The target was ribosomal RNA small subunit methyltransferase G from Pseudomonadota, an enzyme that methylates 16S ribosomal RNA.

Target sequence: MASAEKDVLAEGISVLGVERVNEQALKEYVTLLKKWNKPFNLTAVRSDRDMVVKHLLDSLSVAPYLSSVKRLCDVGTGAGLPGIPLAIYFPDTQFVLLDSNGKKTRFLEQVKSHLGLNNVEIVQARVESFQPQALFDGVISRAFADLNRMCRVTHHLLADGGLWFAMKSQTAESEISDLDATLTLQQRIDLNVPFLSDARMLAIVKKGESKE

The binder was a 63-residue minibinder with this starting sequence: SKEEWVKAQRDVSAKMRAAFDLEQEYVDAGLWTDEVKQMFKDLFDPLTLEFVRLFKEGYDEDQ

Modelled complex:
Amino acid sequence: MASAEKDVLAEGISVLGVERVNEQALKEYVTLLKKWNKPFNLTAVRSDRDMVVKHLLDSLSVAPYLSSVKRLCDVGTGAGLPGIPLAIYFPDTQFVLLDSNGKKTRFLEQVKSHLGLNNVEIVQARVESFQPQALFDGVISRAFADLNRMCRVTHHLLADGGLWFAMKSQTAESEISDLDATLTLQQRIDLNVPFLSDARMLAIVKKGESKE
Amino acid sequence: SKEEWVKAQRDVSAKMRAAFDLEQEYVDAGLWTDEVKQMFKDLFDPLTLEFVRLFKEGYDEDQ
């Protein structure tokens, strides 16, 4: 990474309060992403600065809200976002990175291997067909435009009392009012992603507990 | 040479892109069985090794 991008990363990490993250691992992830992105177009983001801001800092912005999660599924992870930066930040949290696209999951296997991410499992499957051995206490995604659809299609992955973490640019009030009665909006957070002028938010939704 | 490296990168990348497209056809058709998964693993493993090997040989056109 260029020297100026290192300054942006370090400053953004400080602003977010995530100084404990392994910056070298983040830089190695971006290096791998750039190499695979050129022939395979894993992400539309091209510049080093945008990789840091729109991918790394954007992903890390939600880290303060995940500290209680032990087993997290990143649905529609794509090139590993937010999953890889978060797995680097939370080495004791178990991550499943789910995507149906083989070029994404094969790239992610190389990232896992290169960085030694023993807390990461990569799964190539359609979300509707994925049947994990153990349910998750958290489901995260930035791949869904519609909060209600996210909760519906991933409902079978999340344990009772677990949390959805929906990363969005905006959430319409109708999406909130239209949530299934068994689901509770726990938080709606306006995220401050360093160096990003676009609006970003996190919606946290709790899955109701089974009566049995 | 750099010209040979660029050609090798293009050749392996093109084979990998074609393999990704074929894989997606099986996935979209609902034919993503354990046997099909192994067939694609056998197809991709040598291509992926070559792709990674070419990075290690050191021509980095994007630095």

The site on the target had two parts. One was a nonpolar patch of W36, P39 and F40, bordered by K35 and K38. The other was more polar, with G102, K103, R106 and Q110 on a helix and Q124 on a strand. Both chains had a phenylalanine at position 40, so the two are distinguished throughout. All complexes were modelled, and the binding outcomes were predicted from them rather than measured.

Each trial made one substitution in the baseline, meaning the best design up to that point.

## Trial 1: E23M

E23M, in the binder's first helix, was expected to weaken binding greatly. The glutamate had formed a salt bridge with target R106, whereas the methionine variant could not be placed reliably on the target. Methionine has similar reach but no charge, so losing the ion pair was the probable cause.

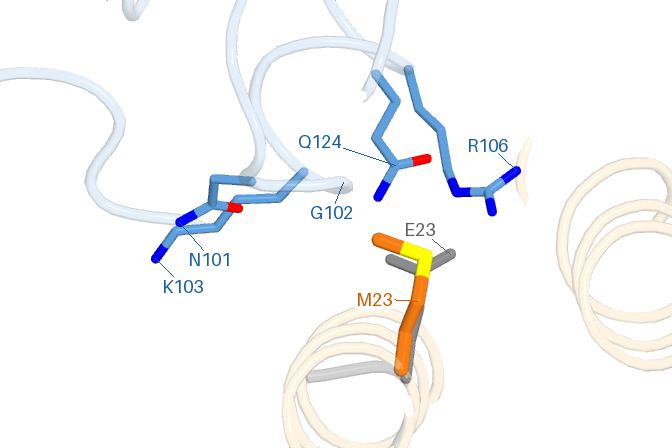
E23M near target G102, K103, R106 and Q124, with the variant laid onto the earlier pose, the old side chain gray, the new one orange and target residues blue. Here and below, any dashes link polar atoms that lie close in one sampled model; the description keeps to bonds found in a majority of the models.

## Trial 2: D62G

The likely effect of D62G, in the loop at the binder's C-terminal end, was that binding became neither stronger nor weaker. The aspartate had rested against target K38 and formed a salt bridge with it, while glycine made no lasting contact. A salt bridge on a mobile tail may be worth little, since water competes for both charges. The baseline was unchanged.

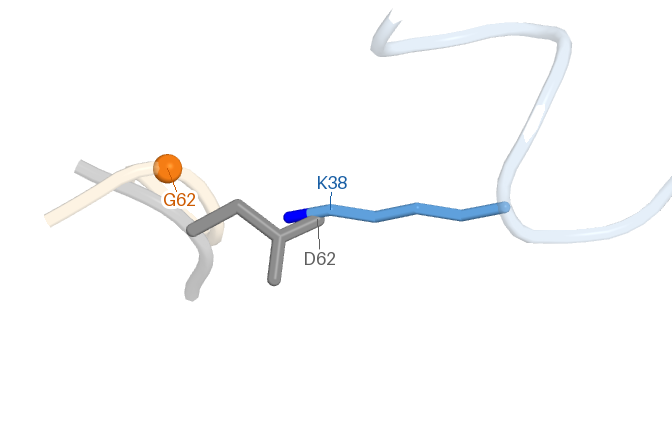
D62G beside target K38.

## Trial 3: F40D

With F40D introduced into the binder's second helix, binding was predicted to weaken. The phenylalanine had only grazed target R106. Aspartate formed a salt bridge with that arginine, and binder E23 gained a hydrogen bond to the backbone of target G102. These gains did not explain the result; perhaps the ring had supported the binder's own fold.

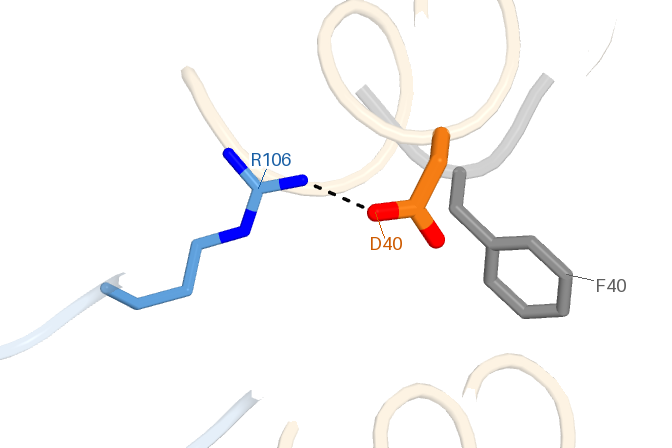
Binder substitution F40D beside target R106.

## Trial 4: M16S

Carrying M16S in its first helix, the binder formed a modelled interaction far weaker than that of the baseline. Methionine had lain against target W36 and F40, and with serine no dependable binding arrangement emerged. A long, flexible, nonpolar side chain fits well against aromatic rings, and serine was presumably too short and polar to replace it.

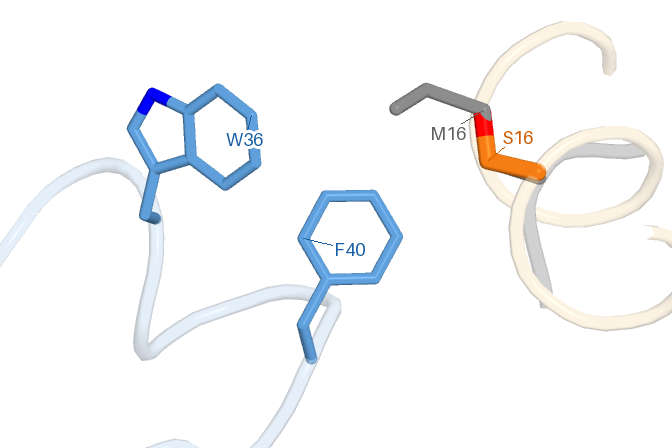
M16S with target W36 and F40.

## Trial 5: F20V

The binder with F20V, also in the first helix, was predicted to underperform the baseline by a wide margin. Phenylalanine had spanned both parts of the site, touching target F40, G102, K103 and R106. With valine, the binder's placement became uncertain. Valine is nonpolar too, which suggested that the ring's reach and flat surface mattered, although valine's poorer fit to helices may have contributed.

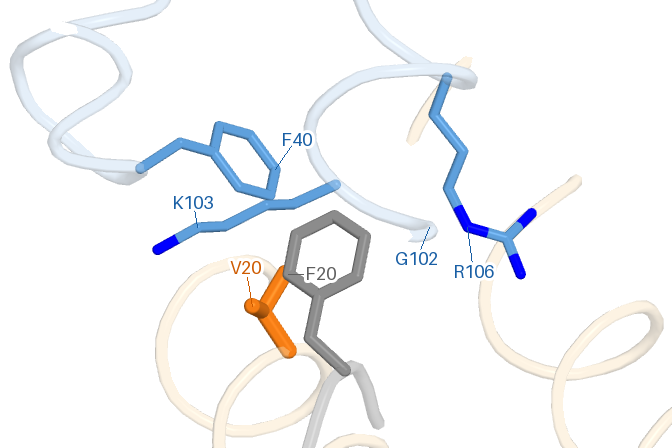
F20V among target F40, G102, K103 and R106.

## Trial 6: E61A

E61A, in the binder's terminal loop, was expected to leave binding about as it was. Glutamate had made only marginal contact with target K38, and alanine had no consistent partner. There was apparently little to lose here, and the starting design remained the baseline.

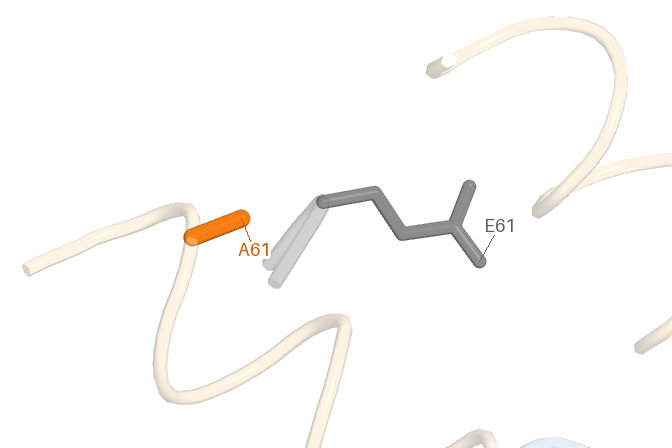
E61A, with the old binder laid onto the new pose and no target residue near enough to draw.

## Trial 7: D62E

The likely effect of D62E was no real change in binding. Glutamate still lay against target K38 but, despite keeping the negative charge, lacked the salt bridge that aspartate had made. Together with D62G, this suggested that the ion pair was dispensable. The substitution was not kept.

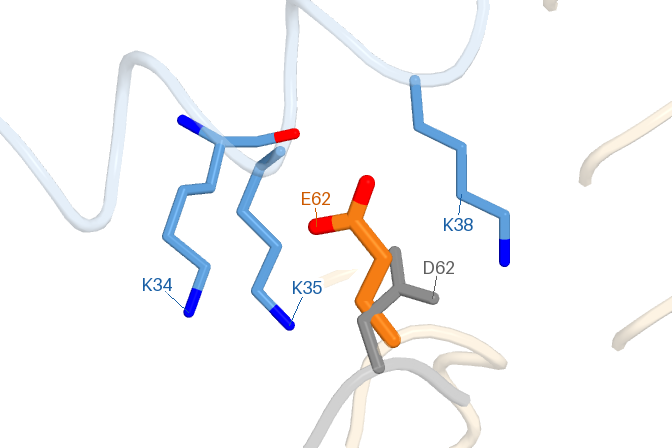
D62E with target K34, K35 and K38.

## Trial 8: F51E

Once F51E was introduced into the binder's second helix, predicted binding weakened sharply. Phenylalanine had covered target W36, P39 and F40, and the glutamate variant found no well-defined position on the target. Burying a carboxylate against nonpolar rings strips it of water without supplying a counter-charge, which probably compounded the lost packing.

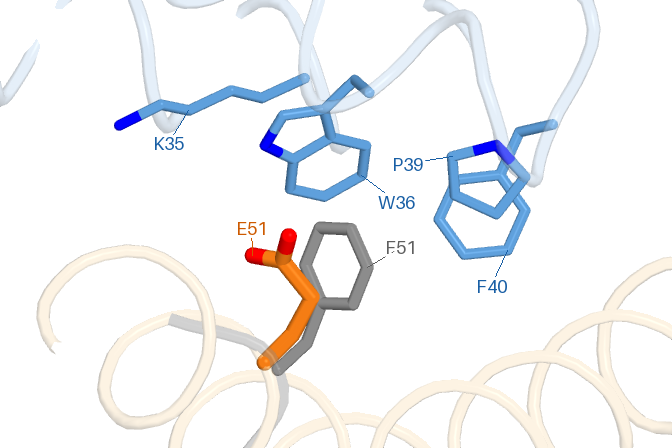
F51E laid onto the earlier design's pose, with target K35, W36, P39 and F40.

## Trial 9: M16W

Carrying M16W, the binder had a computed interaction much weaker than the baseline's. Where methionine had fitted against target W36 and F40, tryptophan yielded no trustworthy complex. Since small serine had also fared badly, the position seemed to depend on fit, with the rigid indole probably too bulky.

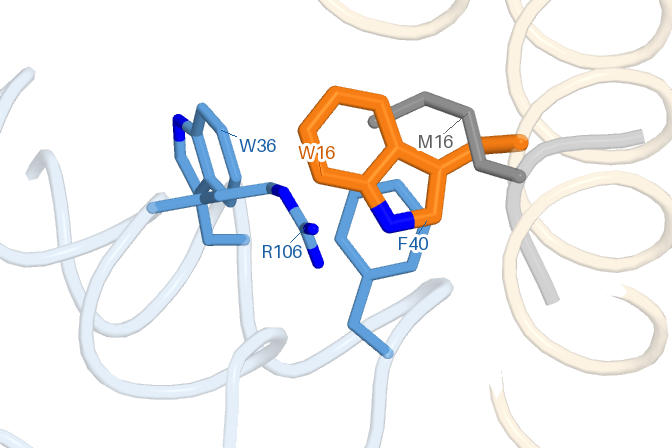
M16W with target W36, F40 and R106.

## Trial 10: W32F

The binder with W32F, in the loop between its helices, was predicted to outbind the baseline. Both rings sat against target Q124, and elsewhere binder F20 lost its contact with target R106. The smaller ring may have settled more easily, but the contacts gave no clear reason for the gain. W32F was carried forward in the new baseline.

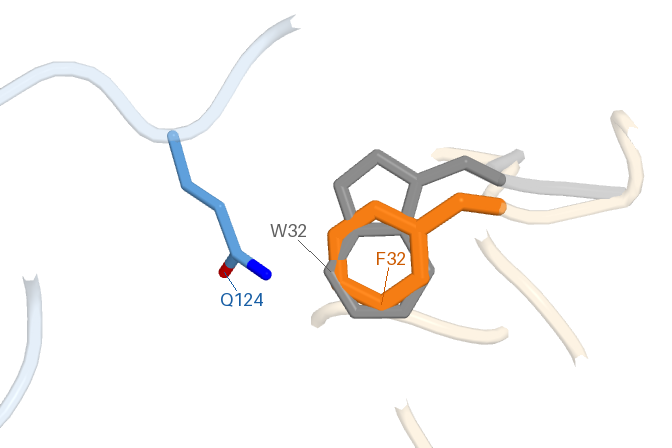
W32F beside target Q124.

## Trial 11: R17Y

R17Y, in the binder's first helix, was expected to weaken binding. Arginine had leaned on target F40 and donated a hydrogen bond to the backbone of target P39. Tyrosine preserved only the packing, so the missing hydrogen bond was the likely cost. Arginine was retained.

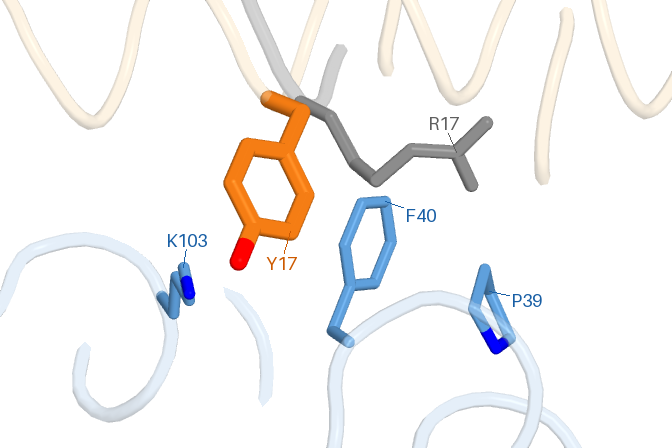
R17Y with target P39, F40 and K103.

## Trial 12: F40Q

The likely effect of F40Q in the binder was that binding became much weaker. Glutamine, like phenylalanine before it, merely brushed target R106, so the contacts offered no explanation. Both polar replacements at this position had done poorly, consistent with a structural role for the ring within the binder.

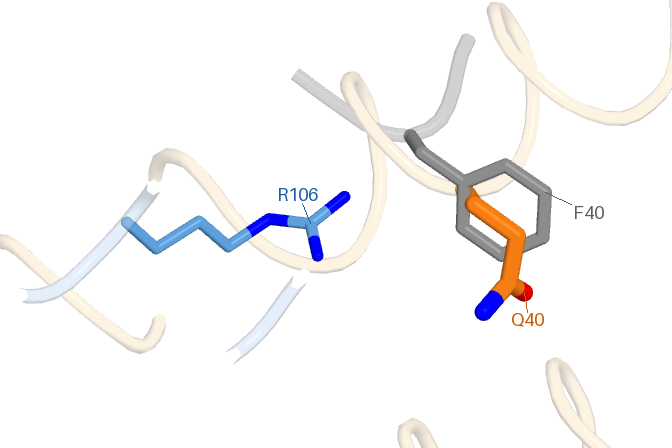
Binder substitution F40Q beside target R106.

## Trial 13: M16G

With M16G introduced, modelled binding fell steeply. Methionine's packing against target W36 and F40 dwindled to a faint touch on the latter, and binder S13 also lost contact with target F40. Glycine probably left the aromatic patch uncovered and may have loosened the helix as well.

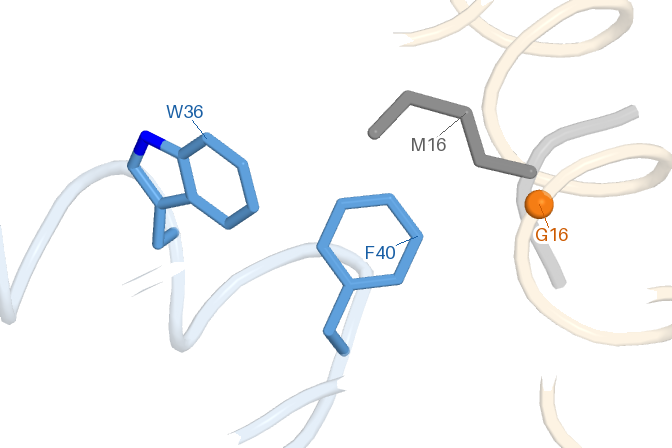
M16G with target W36 and F40.

## Trial 14: Q9Y

Carrying Q9Y in its first helix, the binder formed a predicted interaction stronger than that of the baseline. Glutamine had scarcely reached target P39, whereas tyrosine packed against it. Aromatic rings pair well with proline, which plausibly explained the gain. Binder D60 also acquired a salt bridge with target K38, while binder S13 lost contact with target F40. Q9Y joined W32F in the baseline.

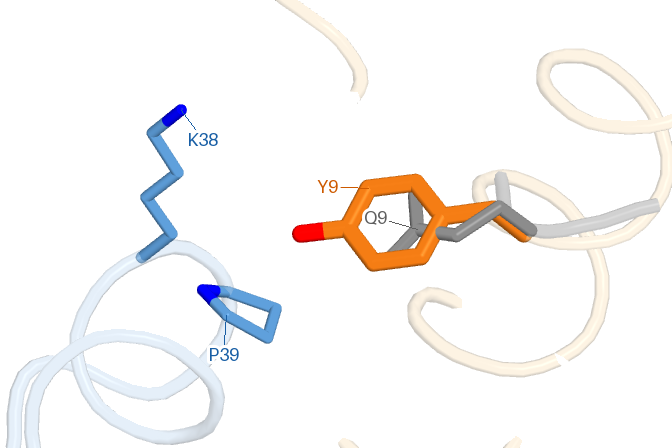
Q9Y with target K38 and P39.

## Trial 15: F55L

The binder with F55L, in the second helix, was computed to outbind the baseline. Both residues rested against target K35, so the contacts alone did not account for the difference. Leucine may have suited the lysine's aliphatic stem, or the binder's helix, better. The substitution was kept.

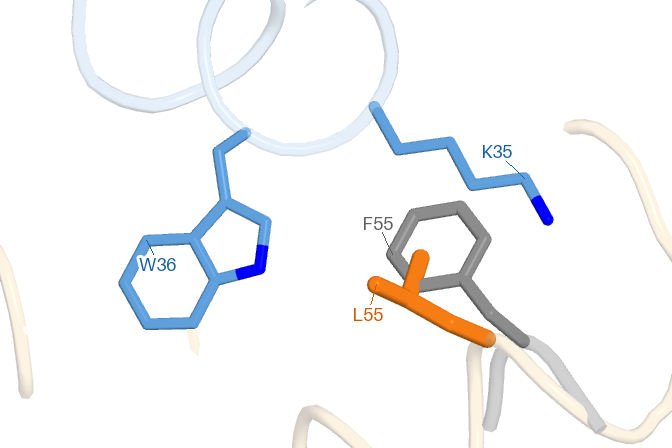
F55L with target K35 and W36.

## The resulting design

The best design combined Q9Y, W32F and F55L. It was predicted to bind far better than the starting design, and its interface was modelled with confidence.

Final sequence: SKEEWVKAYRDVSAKMRAAFDLEQEYVDAGLFTDEVKQMFKDLFDPLTLEFVRLLKEGYDEDQ

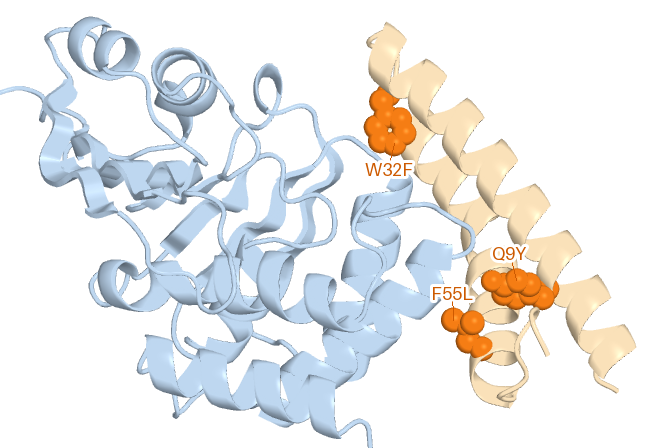
The whole final complex, with the target pale blue, the binder pale orange and the side chains that differ from the start as orange spheres.

The predictions favored well-fitted nonpolar cover over target W36, P39 and F40, supplied by the binder's flexible M16, aromatic F20 and F51, and a tyrosine at position 9. They also favored two polar anchors: binder E23 paired with target R106, and binder R17 hydrogen bonded to the backbone of target P39. Binder F44, T48 and V52 added packing but were never varied.

At binder positions 32 and 55, the somewhat smaller phenylalanine and leucine were preferred, while the acids at 61 and 62 could each be replaced with little predicted effect. The changes the predictions argued against were shrinking or enlarging M16, trimming F20, placing an acid at 51, removing either polar anchor, and making the binder's own F40 polar, even when that added a salt bridge.